# Side-chain chemistry of a nanobody designed against ribosomal protein bS20

The chosen site on bacterial small ribosomal subunit protein bS20 posed a problem of mixed chemistry: its helices placed acidic, basic and nonpolar side chains close together, and a single nanobody surface had to accommodate them all. Every structure and effect described here was computed rather than measured, with outcomes drawn from comparisons of predicted interfaces.

Target sequence: MPLHGSAAKRHRQSEKRRLRNKMVKTRVRSSTRRFLEFVDEKAGEEAQNQYREVSSLLDRAVSKGVLHKNTAARKKRRLHKMLVSLR

Starting nanobody: QVQLVESGGGSVQAGGSLRLSCVASGDTLIIYRMGWFRQAPGKEREGVAALRTARGRTYYADSVKGRFTVSLDNAKNTVYLQMNSLKPEDTALYYCAAGVNTSDDDLDPENYEYWGQGTQVTVSA

This is the structural model for those sequences.
């Protein structure tokens, strides 16, 4: 049976939220991978720029409820440590 | 926290092959390198093979070059060690390890912060 009325609306809205959360997590993952690539290449300026991008994405993920703030803080600290080690 | 679980160890005759697996879980996004180490009775733990996670660059001990291959499946957070042409001297407890620092020596156990409990490999003559 196809969804009708308010049940169909709730289904569409739930699917939109699920897809948004998946997109947020994917963007964090791909941005972090790019940061690690710059670290591996010893590309300090590019790594620093990418760290700012990852940090921003992590903060946004917290505000959207996709990540807990303590998880984001731990990830930022670890990535920053890698960045500092390049200098 | 990162948790590492090895599997695939066993007994095999010289010339045989084994494939070890190591599944990483927890805070895996920040892992910079994965490595395989081994320790035979009465000997120090030594690096066997390692891989940097970003571009898959690999490093091998001279004693295993051409026989062992390390690889990574990012989708499964799993690193593998394919061991071919096994020799009795390869007999050891094999450990998976993960590093989150950027030190240059990928086969140095001091550059790895997280460790599995090990899987035994025994190669009979």

Residues were numbered sequentially along each chain, not by an antibody scheme. Initially, the binder's CDR1 reached from the target's basic Arg74 and Lys75 to Val39 and Asp40. CDR2 faced the acidic Glu37, Asp40 and Glu41, and CDR3 met Val39, Lys42, Arg78, Met82 and Ser85. Each variant was built on, and compared with, the best design so far, termed the baseline.

## CDR1 and CDR3

Relative to the starting baseline, T28I was predicted to bind about the same. Neither threonine nor isoleucine at this CDR1 position held a steady contact with the target, so the added hydrophobic surface apparently had no partner. The mutation was not kept.

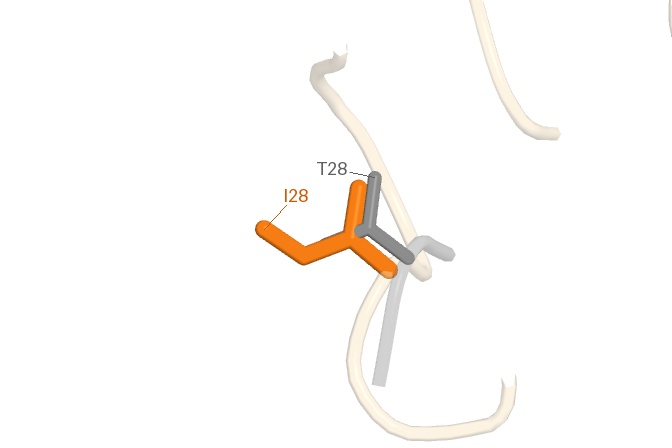
T28I, with no target residue near enough to draw; close-ups show the old side chain in gray, the new in orange and target residues in blue. These views use one predicted model apiece and draw its polar contacts as dashes; the text follows the consensus of the predictions, so the two can differ.

The combination of Y32F, T102V and D105G was computed to be favorable and became the baseline. In CDR1, Phe32 still packed against the target's Val39 and Asp40, without tyrosine's hydrogen bond to Asp40. In CDR3, Val102 stayed against target Val39 and Met82 and replaced threonine's hydrogen bond to Ser85 with packing. Position 105 made no steady contact in either form. Shedding hydroxyls beside a nonpolar patch may have lowered the cost of burial, but no mutation could be credited individually.

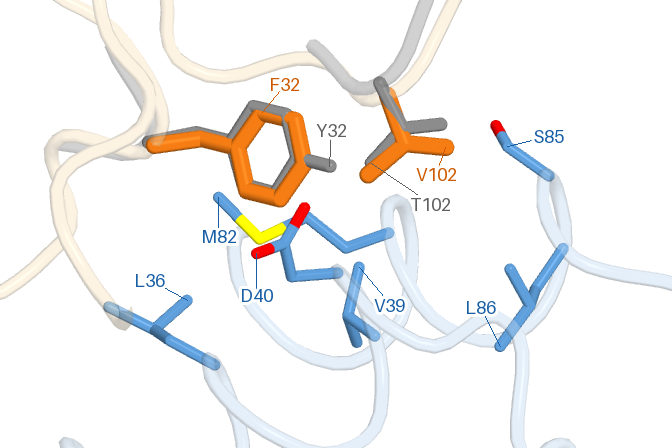
Y32F and T102V with target Leu36, Val39, Asp40, Met82 and Ser85.

V100Y, in CDR3, was a probable improvement in the model and was carried forward. Valine had only grazed the target's Met82, whereas tyrosine packed against both Met82 and Arg78. The longer, flat side chain presumably spanned a gap that valine could not.

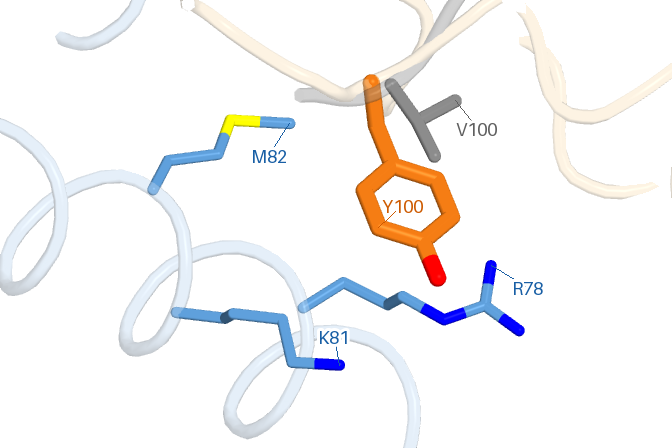
V100Y with target Arg78, Lys81 and Met82.

## Around target Asp40 and Arg78

With R52N, predicted affinity fell sharply. Arg52 in the binder's CDR2 had formed a salt bridge with target Asp40, and the variant could not be placed reliably on the target. Asparagine, shorter and neutral, probably could not replace that pairing, so arginine stayed.

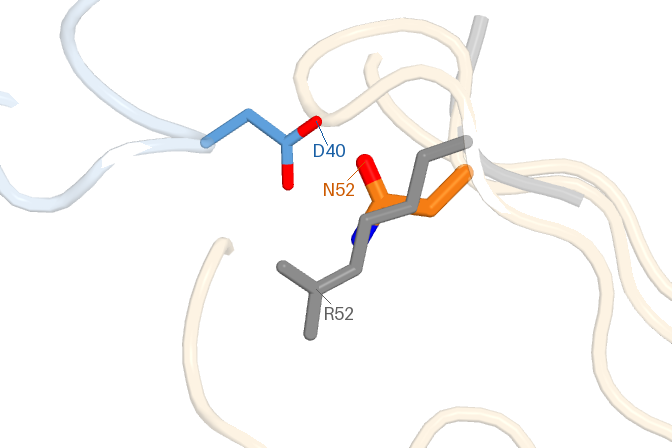
R52N, laid onto the baseline pose, with target Asp40.

Compared with the baseline, F32T with Y114A was expected to bind far worse. The pair removed the ring packed against target Val39 and Asp40, along with the hydrogen bond from Tyr114 in CDR3 to target Arg78. No dependable pose emerged, and either truncation could have been responsible. Both were discarded.

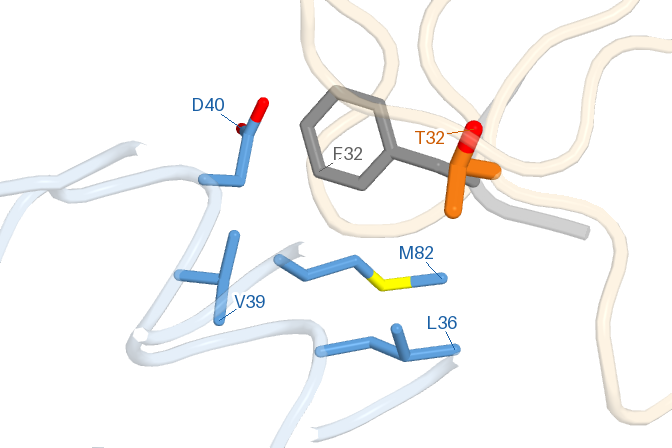
F32T with target Leu36, Val39, Asp40 and Met82.

Y100I was unfavorable for modelled binding and was dropped. Isoleucine kept tyrosine's packing against target Arg78 but lost Met82. Together with the valine result, this suggested that hydrophobicity alone was insufficient and that the ring's reach or shape mattered.

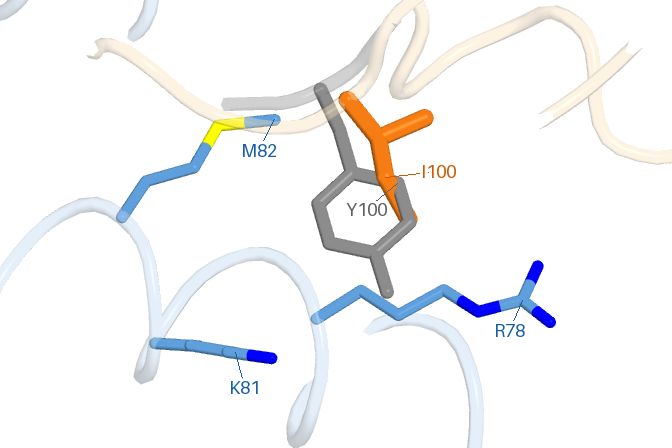
Y100I with target Arg78, Lys81 and Met82.

## CDR2 and the Arg33–Glu41 helix

T53E was a probable impairment of predicted binding and was not retained. The binder's Thr53 had lightly brushed target Arg33 and Leu36; glutamate brushed only Arg33 and formed no salt bridge with it. Binder Ile30 also lost its packing against target Leu79, hinting that the longer side chain had shifted the fit.

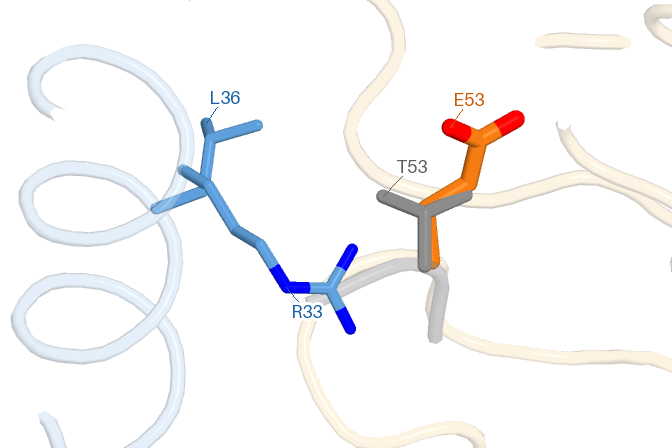
T53E with target Arg33 and Leu36.

When F32Y and T53L were introduced together, computed affinity decreased steeply. Tyr32 hydrogen-bonded to target Asp40 but lacked phenylalanine's packing against Val39 and Asp40. Leu53, like glutamate, gave up the slight contact with target Leu36, and binder Arg57 lost its salt bridge to Asp40. Tyrosine had packed well in the starting design, so its hydroxyl could not simply be blamed. The baseline stood.

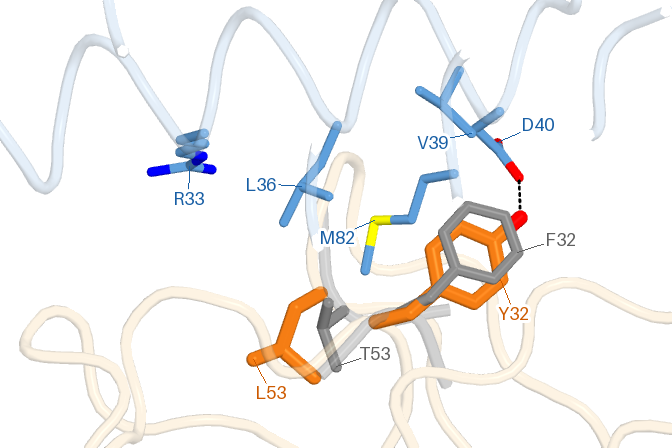
F32Y and T53L with target Arg33, Leu36, Val39 and Asp40.

Against the baseline, R55H was predicted to bind worse and was set aside. The binder's Arg55 had packed against target Glu37 and formed salt bridges with Glu37 and Glu41. Histidine packed against Glu37, Asp40 and Glu41 and hydrogen-bonded to Glu41, while binder Arg52 gained packing against Asp40. This broader contact apparently did not compensate for losing a full positive charge beside the acidic cluster.

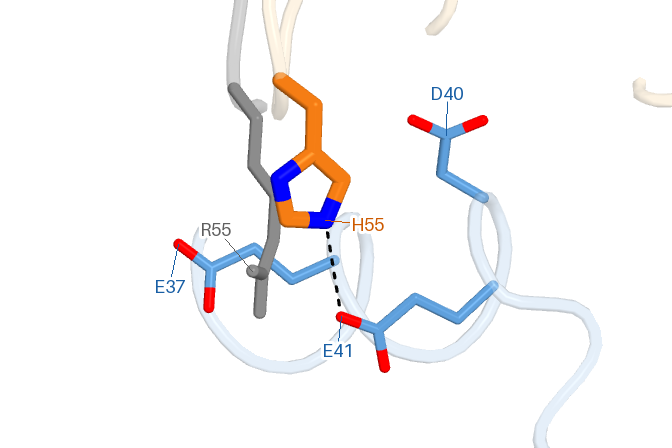
R55H with target Glu37, Asp40 and Glu41.

## CDR1 and the basic patch

L29G with I30L was favorable in the prediction, and both entered the baseline. The binder's Leu29 had packed against the target's Arg29, whereas glycine only skimmed target Thr32 and Leu36. Leu30 packed against the same target residues as isoleucine: Lys75, Arg78 and Leu79. The contacts did not explain the gain, although glycine may have let the loop settle differently.

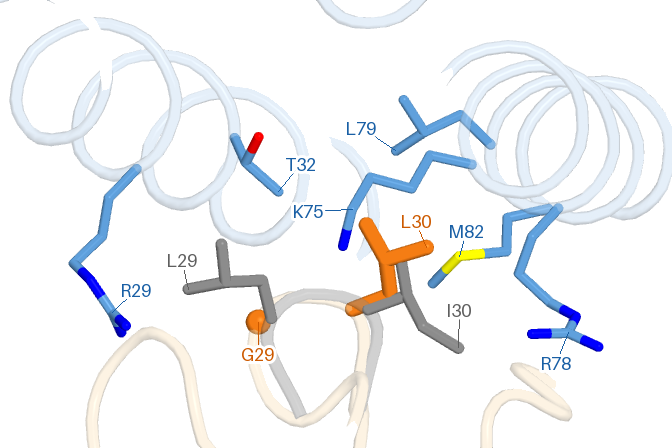
L29G and I30L with target Arg29, Thr32, Lys75, Arg78 and Leu79.

L30E was modelled as a probable improvement and was adopted. Glutamate preserved the packing against target Lys75, Arg78 and Leu79 and added salt bridges to Lys75 and Arg78. Binder Asp27 also gained a salt bridge to Arg78. Glutamate seemed to serve a dual purpose, with its methylenes supplying contact and its carboxylate meeting the positive charges.

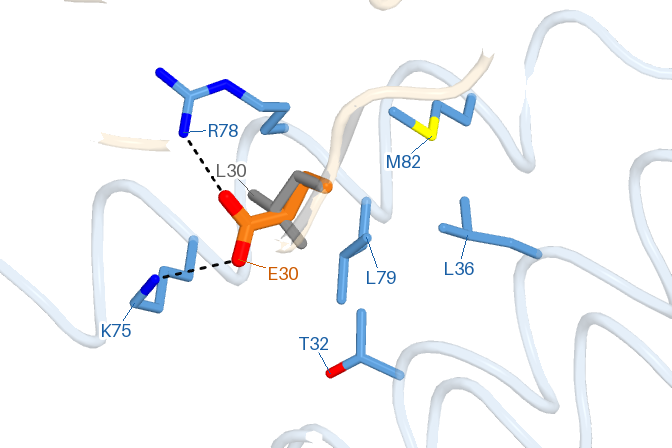
L30E with target Lys75, Arg78 and Leu79.

With E30I and Y100D, expected affinity dropped markedly, and neither was kept. Ile30 retained the packing but lost the salt bridges to target Lys75 and Arg78. Asp100 formed a salt bridge with Arg78 in place of tyrosine's packing against Arg78 and Met82. Moving the acid to position 100 thus undid features of both earlier gains, though the share of each mutation was unresolved.

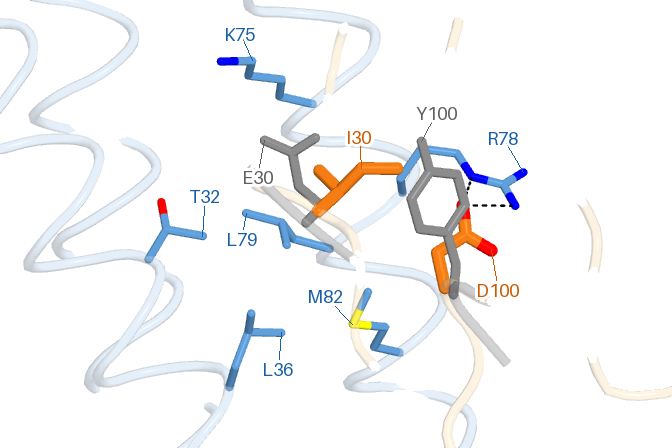
E30I and Y100D with target Lys75, Arg78, Leu79 and Met82.

## CDR2 and the acidic patch

Relative to the baseline, R52I with A54D was computed to bind far worse and was rejected. Binder Arg52 had packed against and paired with target Asp40, while Ala54 had rested on Leu36 and Glu37 with a backbone hydrogen bond to Arg33. The variant had no trustworthy pose. Removing a positive charge and adding a negative one beside these acids could each have contributed.

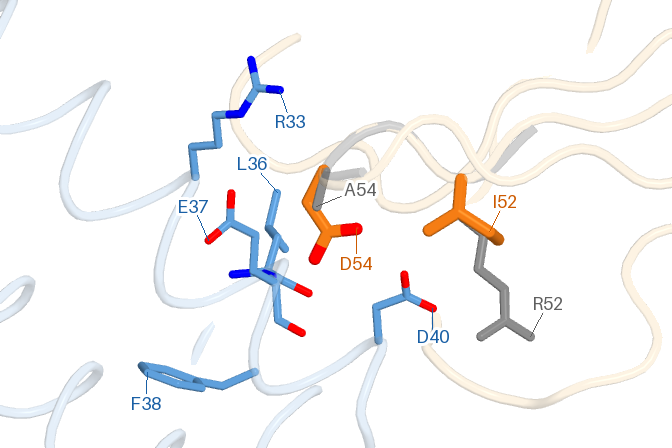
R52I and A54D, laid onto the baseline pose, with target Arg33, Leu36, Glu37 and Asp40.

R57E had essentially no predicted effect, and the baseline was unchanged. The salt bridge to target Asp40 gave way to a like-charge approach, while binder Arg55 gained packing against target Glu41. The contacts did not readily explain this tolerance, but Arg57 appeared to matter much less than Arg52, despite sharing its partner.

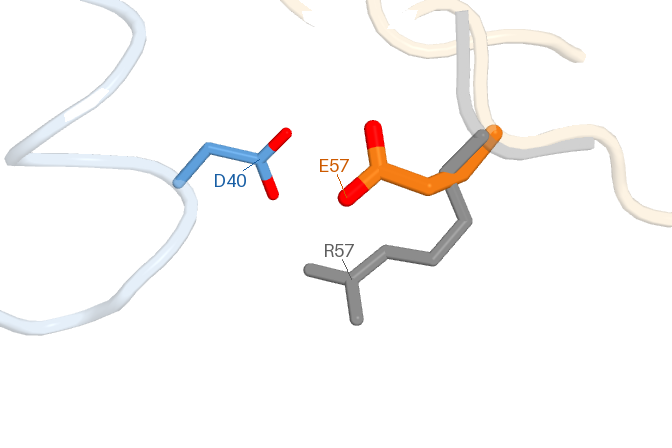
R57E with target Asp40.

## The aromatic contacts and their CDR1 neighbors

I31K, F32W and Y100H together were a probable, severe impairment in the model, which found no convincing pose. Lysine put a charge where isoleucine had grazed target Leu36. Tryptophan enlarged the ring that had lain against Val39 and Asp40, and histidine offered a smaller, more polar ring to Arg78 and Met82. The causes could not be separated, and none of the mutations was kept.

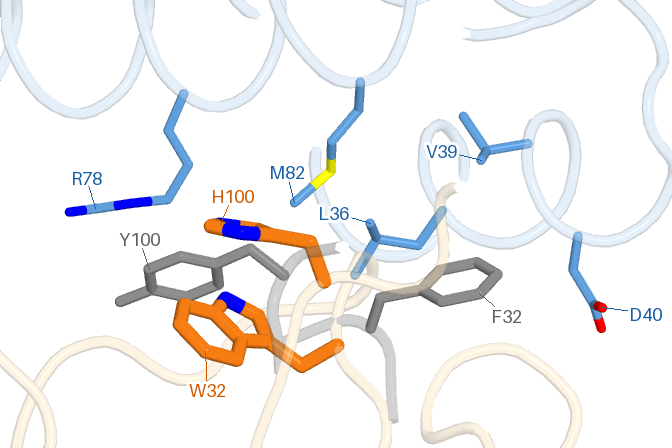
F32W and Y100H, laid onto the baseline pose, with target Leu36, Val39, Asp40, Arg78 and Met82.

On combining G29K, F32Y and Y100R, predicted affinity fell heavily, again without a reliable pose. Lysine added bulk where glycine had skimmed target Thr32 and Leu36, tyrosine restored the hydroxyl near Asp40, and arginine replaced the ring against Arg78 and Met82. Repulsion from the target's basic residues was plausible but was not isolated. The set was discarded.

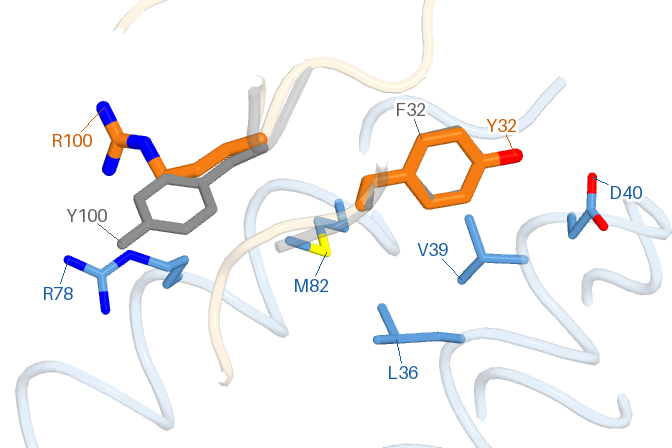
F32Y and Y100R, laid onto the baseline pose, with target Val39, Asp40, Arg78 and Met82.

## Charged contacts across the loops

Compared with the baseline, D27W in CDR1 was expected to bind worse and was not adopted. Aspartate had formed salt bridges with target Arg74 and Arg78, whereas tryptophan made no steady contact. The salt bridges from binder Glu30 to Lys75 and from Asp104 to Lys42 also disappeared. Hydrogen bonds gained between the target's Lys75 and binder Thr28, through the backbone, and between Arg78 and binder Tyr114 apparently did not offset the lost charge pairing.

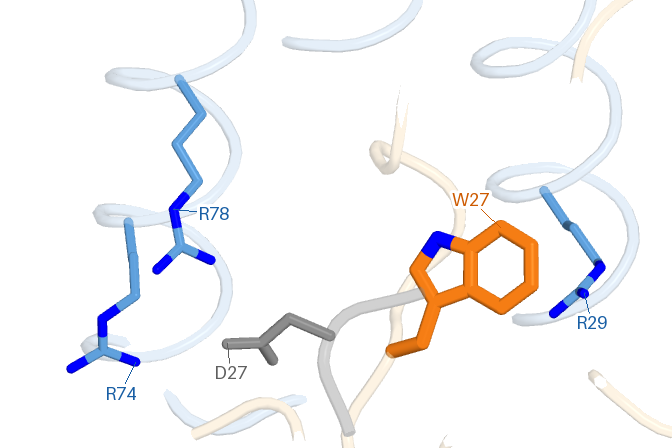
D27W with target Arg29, Arg74 and Arg78.

R55E with D104N was computed to be strongly unfavorable and was dropped. Binder Arg55 had packed against target Glu37 and paired with Glu41, and Asp104 in CDR3 had paired with Lys42. The variant took a different pose: Glu55 packed against the target's Tyr51 and Arg52 and hydrogen-bonded to its Ser55, while Asn104 packed against target Asp59 and hydrogen-bonded to Lys76. Lost charge complementarity may have disfavored the original site.

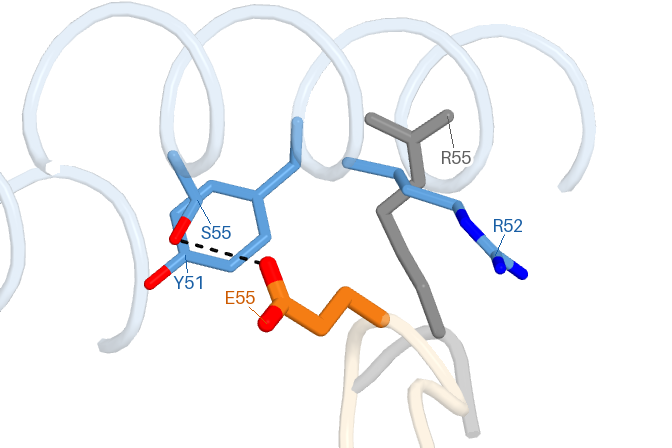
R55E, with the baseline binder laid onto the new pose, beside target Tyr51, Arg52 and Ser55.

## The resulting interface

The best design was the baseline established by L30E, which differed from the start by L29G, I30E, Y32F, V100Y, T102V and D105G. It was predicted to bind far better than the starting nanobody, through a confidently modelled interface.

Final nanobody: QVQLVESGGGSVQAGGSLRLSCVASGDTGEIFRMGWFRQAPGKEREGVAALRTARGRTYYADSVKGRFTVSLDNAKNTVYLQMNSLKPEDTALYYCAAGYNVSDGDLDPENYEYWGQGTQVTVSA

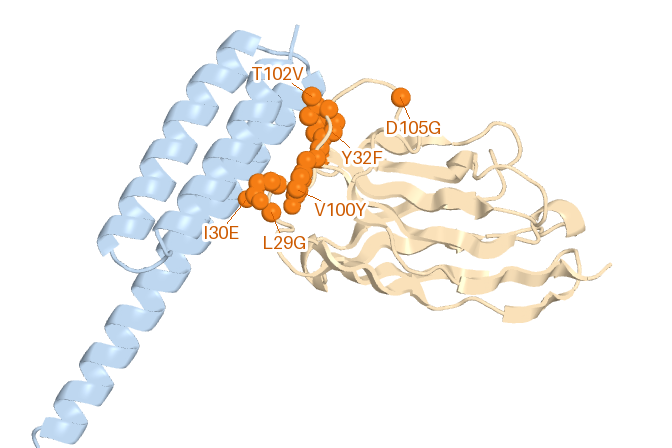
The final complex, with the target in pale blue, the binder in pale orange and side chains that differ from the start as orange spheres.

The predictions favored a binder that matched each patch separately. Facing the target's Arg74, Lys75 and Arg78, they preferred acids: aspartate at binder position 27 and glutamate at 30, where the side chain also packed against Leu79. Facing Glu37, Asp40 and Glu41, they preferred arginine at 52 and 55, whereas position 57 tolerated charge reversal. Between these patches, they favored tyrosine at 100 against Arg78 and Met82. Phe32 and Val102 against target Val39, the small Gly29 and Ala54, and Asp104 opposite target Lys42 also belonged to the preferred design, although none was tested alone.

The predictions argued against neutralizing binder Arg52 or Arg55, replacing Asp27 with a bulky aromatic, putting a branched aliphatic residue at 100, or substituting longer side chains for Thr53. A new salt bridge or hydrogen bond did not rescue variants that gave up the aromatic packing; the clearest charge-based gain came where the salt bridges were added and the packing was preserved.